Designing a nanobody against a polyketide synthase carrier domain

The target is the carrier domain of highly reducing polyketide synthase 2 from Gibberella zeae. All structures and outcomes here are computed, and no change in binding has been checked by measurement.

Target: SDARERQQVVIRAIAAKLARAMSISPDDVEPSKPLSSYGVDSLMAVELRNWINKEFSSTVAVFDIIGSVSIAGVAEVVEARS

Starting nanobody: QVQLVESGGGLVQAGGSLRLSCAASGRDFIIYNTGWFRQAPGKERDIVAAIRWSSGRTYYADSVKGRFTISRDNAKNTVYLQMNSLKPEDTAVYYCNAKVRDESGPGPYKSWGQGTQVTVSS

Structure prediction before any mutation:
Amino acid sequence: SDARERQQVVIRAIAAKLARAMSISPDDVEPSKPLSSYGVDSLMAVELRNWINKEFSSTVAVFDIIGSVSIAGVAEVVEARS
Amino acid sequence: QVQLVESGGGLVQAGGSLRLSCAASGRDFIIYNTGWFRQAPGKERDIVAAIRWSSGRTYYADSVKGRFTISRDNAKNTVYLQMNSLKPEDTAVYYCNAKVRDESGPGPYKSWGQGTQVTVSS
Repeated sequence: SDARERQQVVIRAIAAKLARAMSISPDDVEPSKPLSSYGVDSLMAVELRNWINKEFSSTVAVFDIIGSVSIAGVAEVVEARS
Repeated sequence: QVQLVESGGGLVQAGGSLRLSCAASGRDFIIYNTGWFRQAPGKERDIVAAIRWSSGRTYYADSVKGRFTISRDNAKNTVYLQMNSLKPEDTAVYYCNAKVRDESGPGPYKSWGQGTQVTVSS
């Protein structure tokens, strides 16, 4: 499949992980909204970073998550650093 | 928006200690979940330590584990980073990022400080 399809898979996986971590419906997670809008703090960002790097074999930094980027933005970093 | 203020940075010899503080600039704000980040010249900003207000759960980057301690003083509404056994590679601008709540305002939001310089000489 093409790069867009791969990125959509990453986006959906991160969104699902966030929904579980925050105890919210996956339908309430919008990939274009900043992660800060869901109340992601620094410790949650560490946990998410660890999961992302294991799941996608990437080297995303915690700042890539907490720095007011969206799930879609994080997925772009994952693609760039995997 | 409230301004977080880092303080306690400075110049120190290798092996020395510093304690950084992160506090809100206004009296009606409560600091909750806090992370300390640092950025050395030519490097990306990355996490050093974090603390969750409700549980006191902490995180430390491997490079600082055993040397740095994050803590919170609820009475002073301040989060500290105690830095011991400092090394030249700890030289950086240190930033706090925290969840902040206005006691009389709407729900919480996240804020960054402007940073405090730590320089460790060999």

Numbering is sequential along each chain. The nanobody starts with its framework residues F37, R45, I47 and W112 against a hydrophobic patch formed by target V46, V62, F63 and I66. Its E44 pairs with target R81 but also lies near the like charge of target D64. In CDR2, R52 and R57 form salt bridges with target D41 and E47 and flank L43, while Y59 hydrogen-bonds to target R49. N33 in CDR1 hydrogen-bonds to target D41, and K110 in CDR3 reaches target S36, V40 and I66. Every mutation is in the nanobody, and each variant is made from the running best and compared with it.

1. Problem: What does G to E at position 35, in CDR1, do? Solution: The variant ranks worse. G35 only grazes target S42, and with glutamate there is no reliable pose. A long, charged side chain may not fit here.

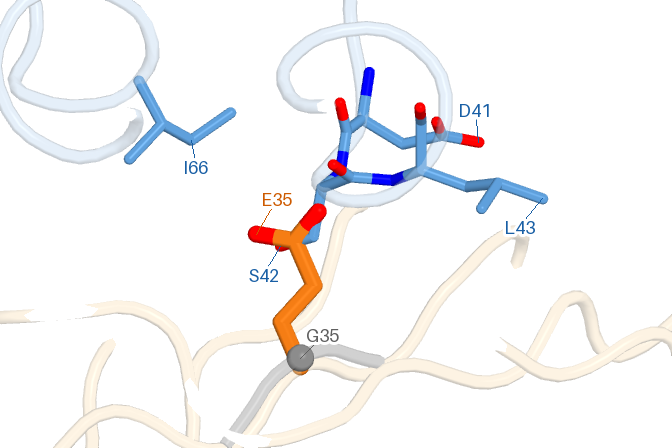
G to E at position 35, overlaid on the earlier pose near target D41, S42, L43 and I66, with the old side chain gray, the new one orange and target residues blue. These views use one predicted model apiece and draw its polar contacts as dashes; the description keeps to bonds found in a majority of the models.

2. Problem: How does K to L at position 99, in CDR3, fare? Solution: It ranks far better and becomes the running best. The lysine just brushes target G39, whereas leucine rests against target D41. A compact nonpolar side chain probably fits this loop better than a flexible, charged one.

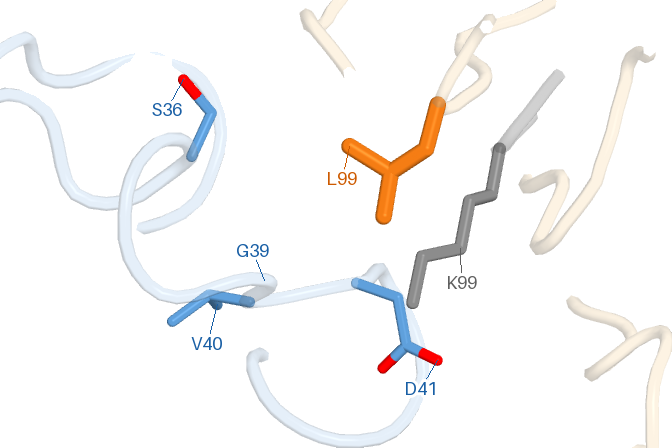
K to L at position 99, with target S36, G39, V40 and D41.

3. Problem: What follows from N to G at position 33, in CDR1? Solution: The modelled interface improves, and the mutation is kept. Glycine gives up the asparagine's hydrogen bond and packing with target D41, but L99 gains contact with target S36 and G39. Removing the side chain may let the leucine settle closer.

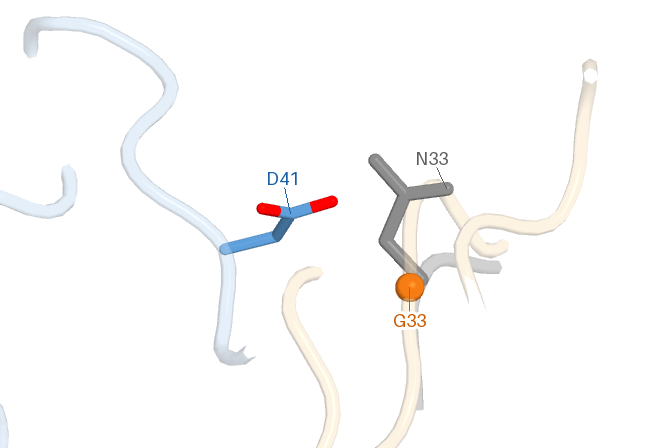
N to G at position 33, with target D41.

4. Problem: What about Y to M at position 59, in CDR2, with N to V at position 97, in CDR3? Solution: The pair ranks far worse. Y59 lies on target V46 and hydrogen-bonds to R49, while N97 lightly meets target S42 and I66. The variant has no dependable pose, and it cannot show which mutation is responsible.

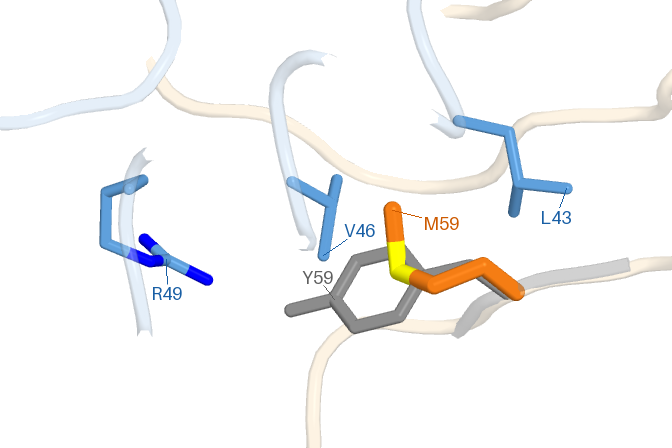
Y to M at position 59, overlaid on the earlier pose near target L43, V46 and R49.

5. Problem: What does N to A at position 97 do alone? Solution: The modelled interface deteriorates sharply. Alanine makes no lasting target contact, and Y59 loses its hydrogen bond to target R49. Despite its light touch on target S42 and I66, the polar asparagine may help align the wider interface.

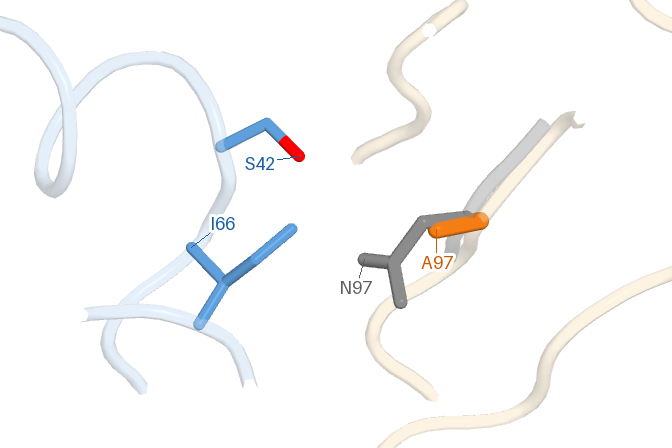
N to A at position 97, with target S42 and I66.

6. Problem: How do R to G at position 57 and Y to I at position 59, both in CDR2, fare? Solution: Together they rank far worse. Glycine loses the salt bridge to target E47 and most contact with L43. Isoleucine still covers target V46 but cannot hydrogen-bond to R49. Any of these losses could contribute, and new contact between F37 and target S42 does not compensate.

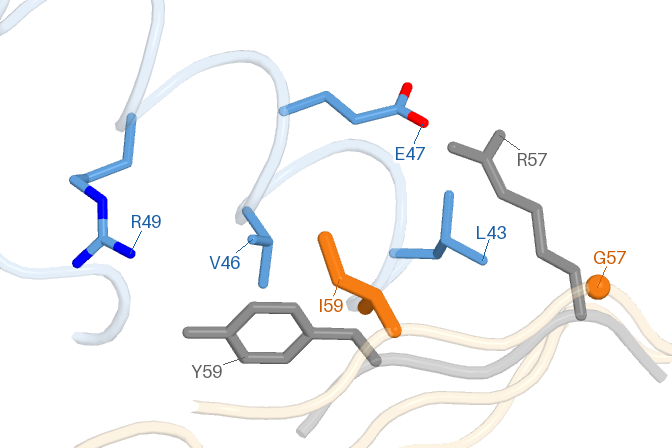
R to G at position 57 and Y to I at position 59, with target L43, V46, E47 and R49.

7. Problem: What comes of R to Y at position 52, in CDR2? Solution: The variant ranks far worse. Arginine pairs with target D41 and lies along L43, whereas tyrosine yields no trustworthy pose. The site probably needs the positive charge and reach of arginine.

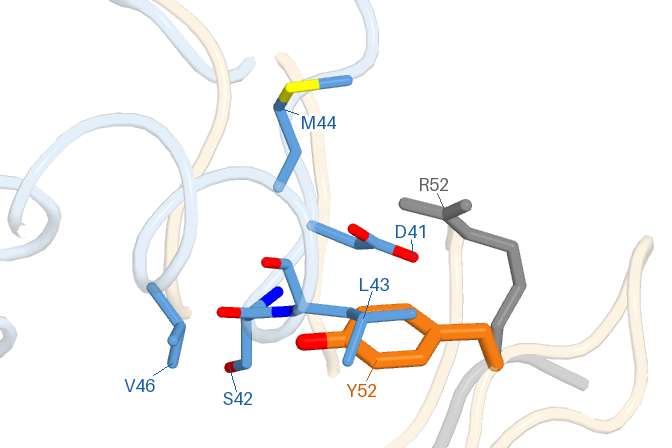
R to Y at position 52, overlaid on the earlier pose near target D41, S42, L43, M44 and V46.

8. Problem: What does Y to A at position 109, in CDR3, do? Solution: The modelled interface deteriorates greatly. In the running best, Y109 contacts target S36, V40 and I66 and hydrogen-bonds to the V40 backbone. With alanine the pose is uncertain, perhaps because so small a side chain cannot support the loop.

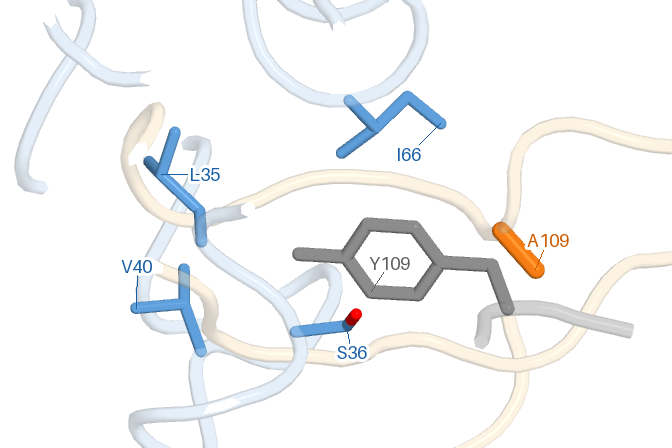
Y to A at position 109, overlaid on the earlier pose near target L35, S36, V40 and I66.

9. Problem: How does Y to M at position 32, in CDR1, compare? Solution: It ranks better and is carried forward. Tyrosine skims target D41, methionine skims both G39 and D41, and nanobody P106 gains contact with G39. Such small differences do not clearly explain the gain.

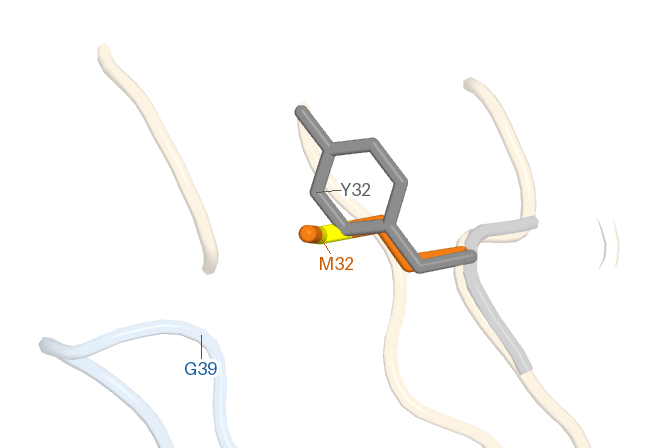
Y to M at position 32, with target G39.

10. Problem: What happens with G to L at position 35? Solution: This variant ranks far worse. Leucine presses on target S42, but A50 loses contact with that serine and L99 with target S36. E44 also moves away from target D64. Since glutamate fares poorly too, bulk here probably wedges the surfaces apart.

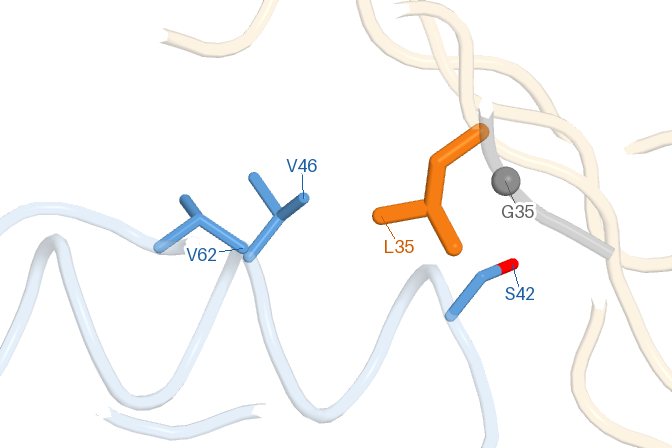
G to L at position 35, with target S42, V46 and V62.

11. Problem: What about Y to H at position 109? Solution: The ranking is about the same, so tyrosine stays. Histidine drops the contacts with target V40 and I66 and only grazes S36. P106 leaves target G39, and G107 loses a backbone hydrogen bond to target S36. Meanwhile F37 gains target S42 and K110 gains I66, which may offset the losses.

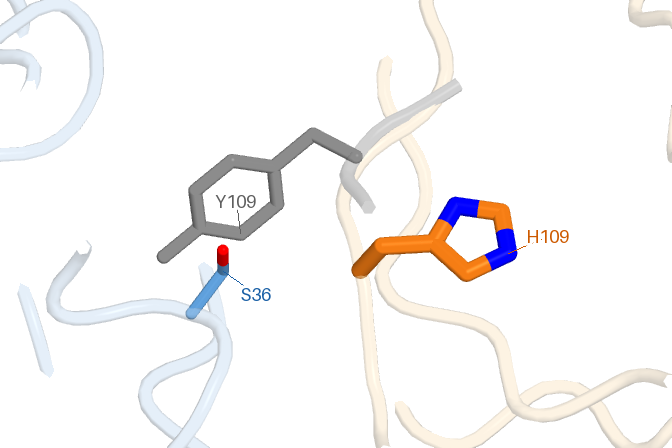
Y to H at position 109, with the old binder overlaid on the new pose near target S36.

12. Problem: What do G to A at position 107 and K to M at position 110, both in CDR3, do? Solution: The modelled interface improves, and both are kept. Position 107 trades its backbone hydrogen bond with target S36 for packing on S37. K110 has no stable contact in the running best, whereas methionine lies against target I66, a plausible hydrophobic match. P108 gains target S37 and F37 gains S42, while P106 leaves G39 and Y109 loses its hold on S36 and the V40 backbone. The loop seems to resettle, and neither mutation can be credited alone.

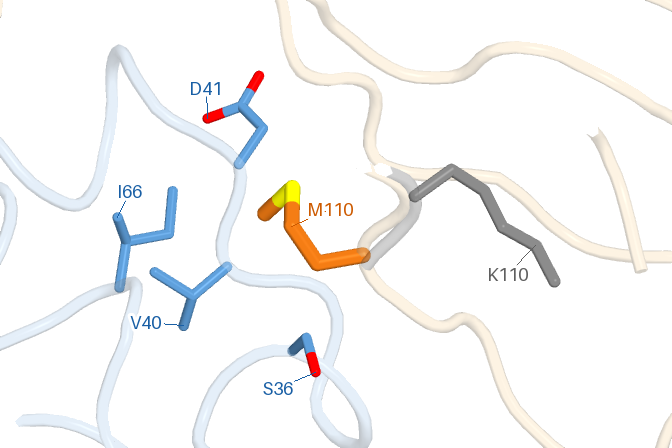
K to M at position 110, with the old binder overlaid on the new pose near target S36, V40, D41 and I66.

13. Problem: How does G to D at position 35 fare with A to T at position 107? Solution: The combination ranks worse. Aspartate gains a hydrogen bond to target S42, threonine keeps the contact with S37, and P108 reaches G39. However, F37 and A50 lose target S42, and I47 loses V46. This resembles the crowding inferred for leucine at 35, though threonine may contribute.

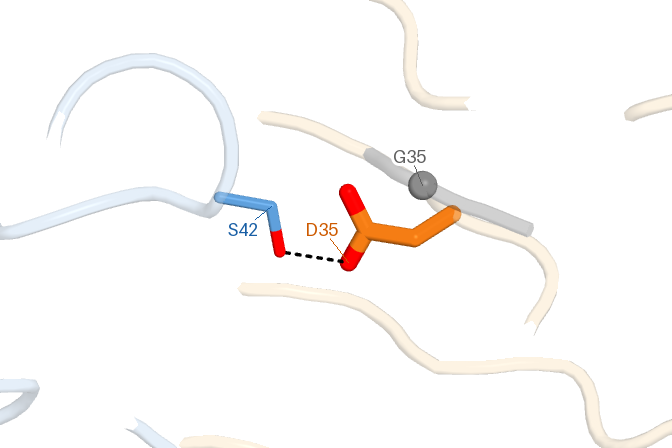
G to D at position 35, with target S42.

14. Problem: What does P to A at position 108, in CDR3, do? Solution: The ranking hardly moves, and proline is retained. Proline sits against target S37, while alanine only brushes S36 and S37, so this packing appears dispensable.

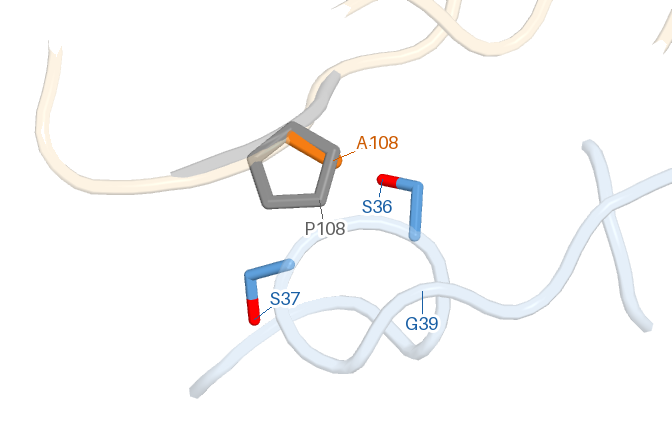
P to A at position 108, with target S36, S37 and G39.

15. Problem: What follows from R to L at position 52 with Y to V at position 59? Solution: The modelled interface deteriorates severely. Leucine forfeits the salt bridge and merely skims target D41, L43 and M44. Valine keeps the tyrosine's contact with target V46 and adds L43. The lost charge is a likely cause, given the result with tyrosine at 52, but the two effects are not separated.

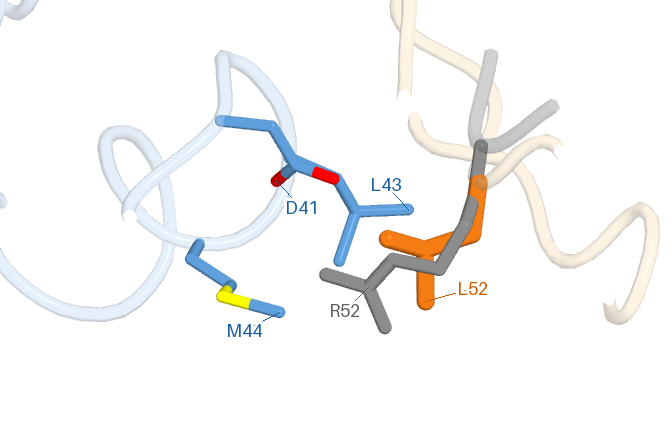
R to L at position 52, with target D41, L43 and M44.

16. Problem: How does Y to R at position 109 compare? Solution: It ranks about level, and tyrosine stays. In this background, both side chains only graze target S36. With histidine also tolerated and alanine not, size may matter more than chemistry here.

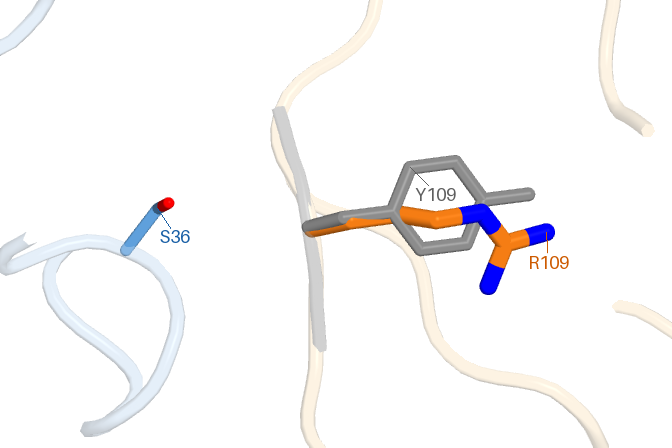
Y to R at position 109, with target S36.

The overall best is variant 12, which ranks far better than the start and has a confidently predicted interface. It carries M32, G33, L99, A107 and M110.

Final nanobody: QVQLVESGGGLVQAGGSLRLSCAASGRDFIIMGTGWFRQAPGKERDIVAAIRWSSGRTYYADSVKGRFTISRDNAKNTVYLQMNSLKPEDTAVYYCNALVRDESGPAPYMSWGQGTQVTVSS

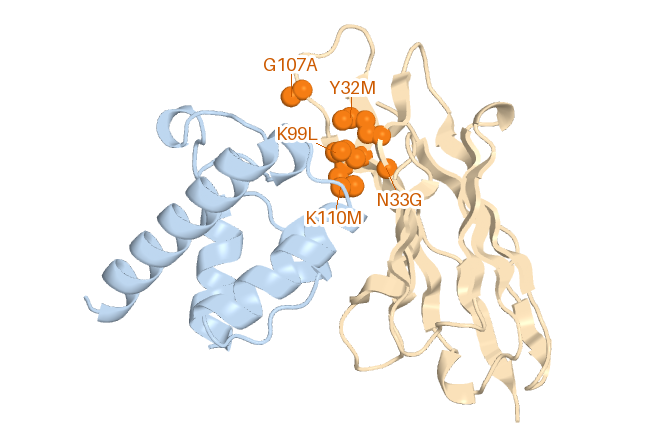
The final complex, with the target pale blue, the nanobody pale orange and side chains that differ from the start as orange spheres.

The predictions favor a binder that covers target V46, V62, F63 and I66 with aromatic and aliphatic side chains, as nanobody F37, I47 and W112 do, although these were never varied. They favor keeping R52 against target D41 and L43, and N97, which hydrogen-bonds to target S42 in the final model. R57 opposite target E47 and Y59 on V46 are also worth keeping, though neither was changed alone.

Along target S36 to D41, the predictions favor leucine at nanobody position 99, glycine at 33 and methionine at 32. A107 on target S37 and M110 on I66 are favored as a pair. They disfavor filling the space at nanobody position 35, removing the charge at 52, making 97 nonpolar or shrinking 109 to alanine.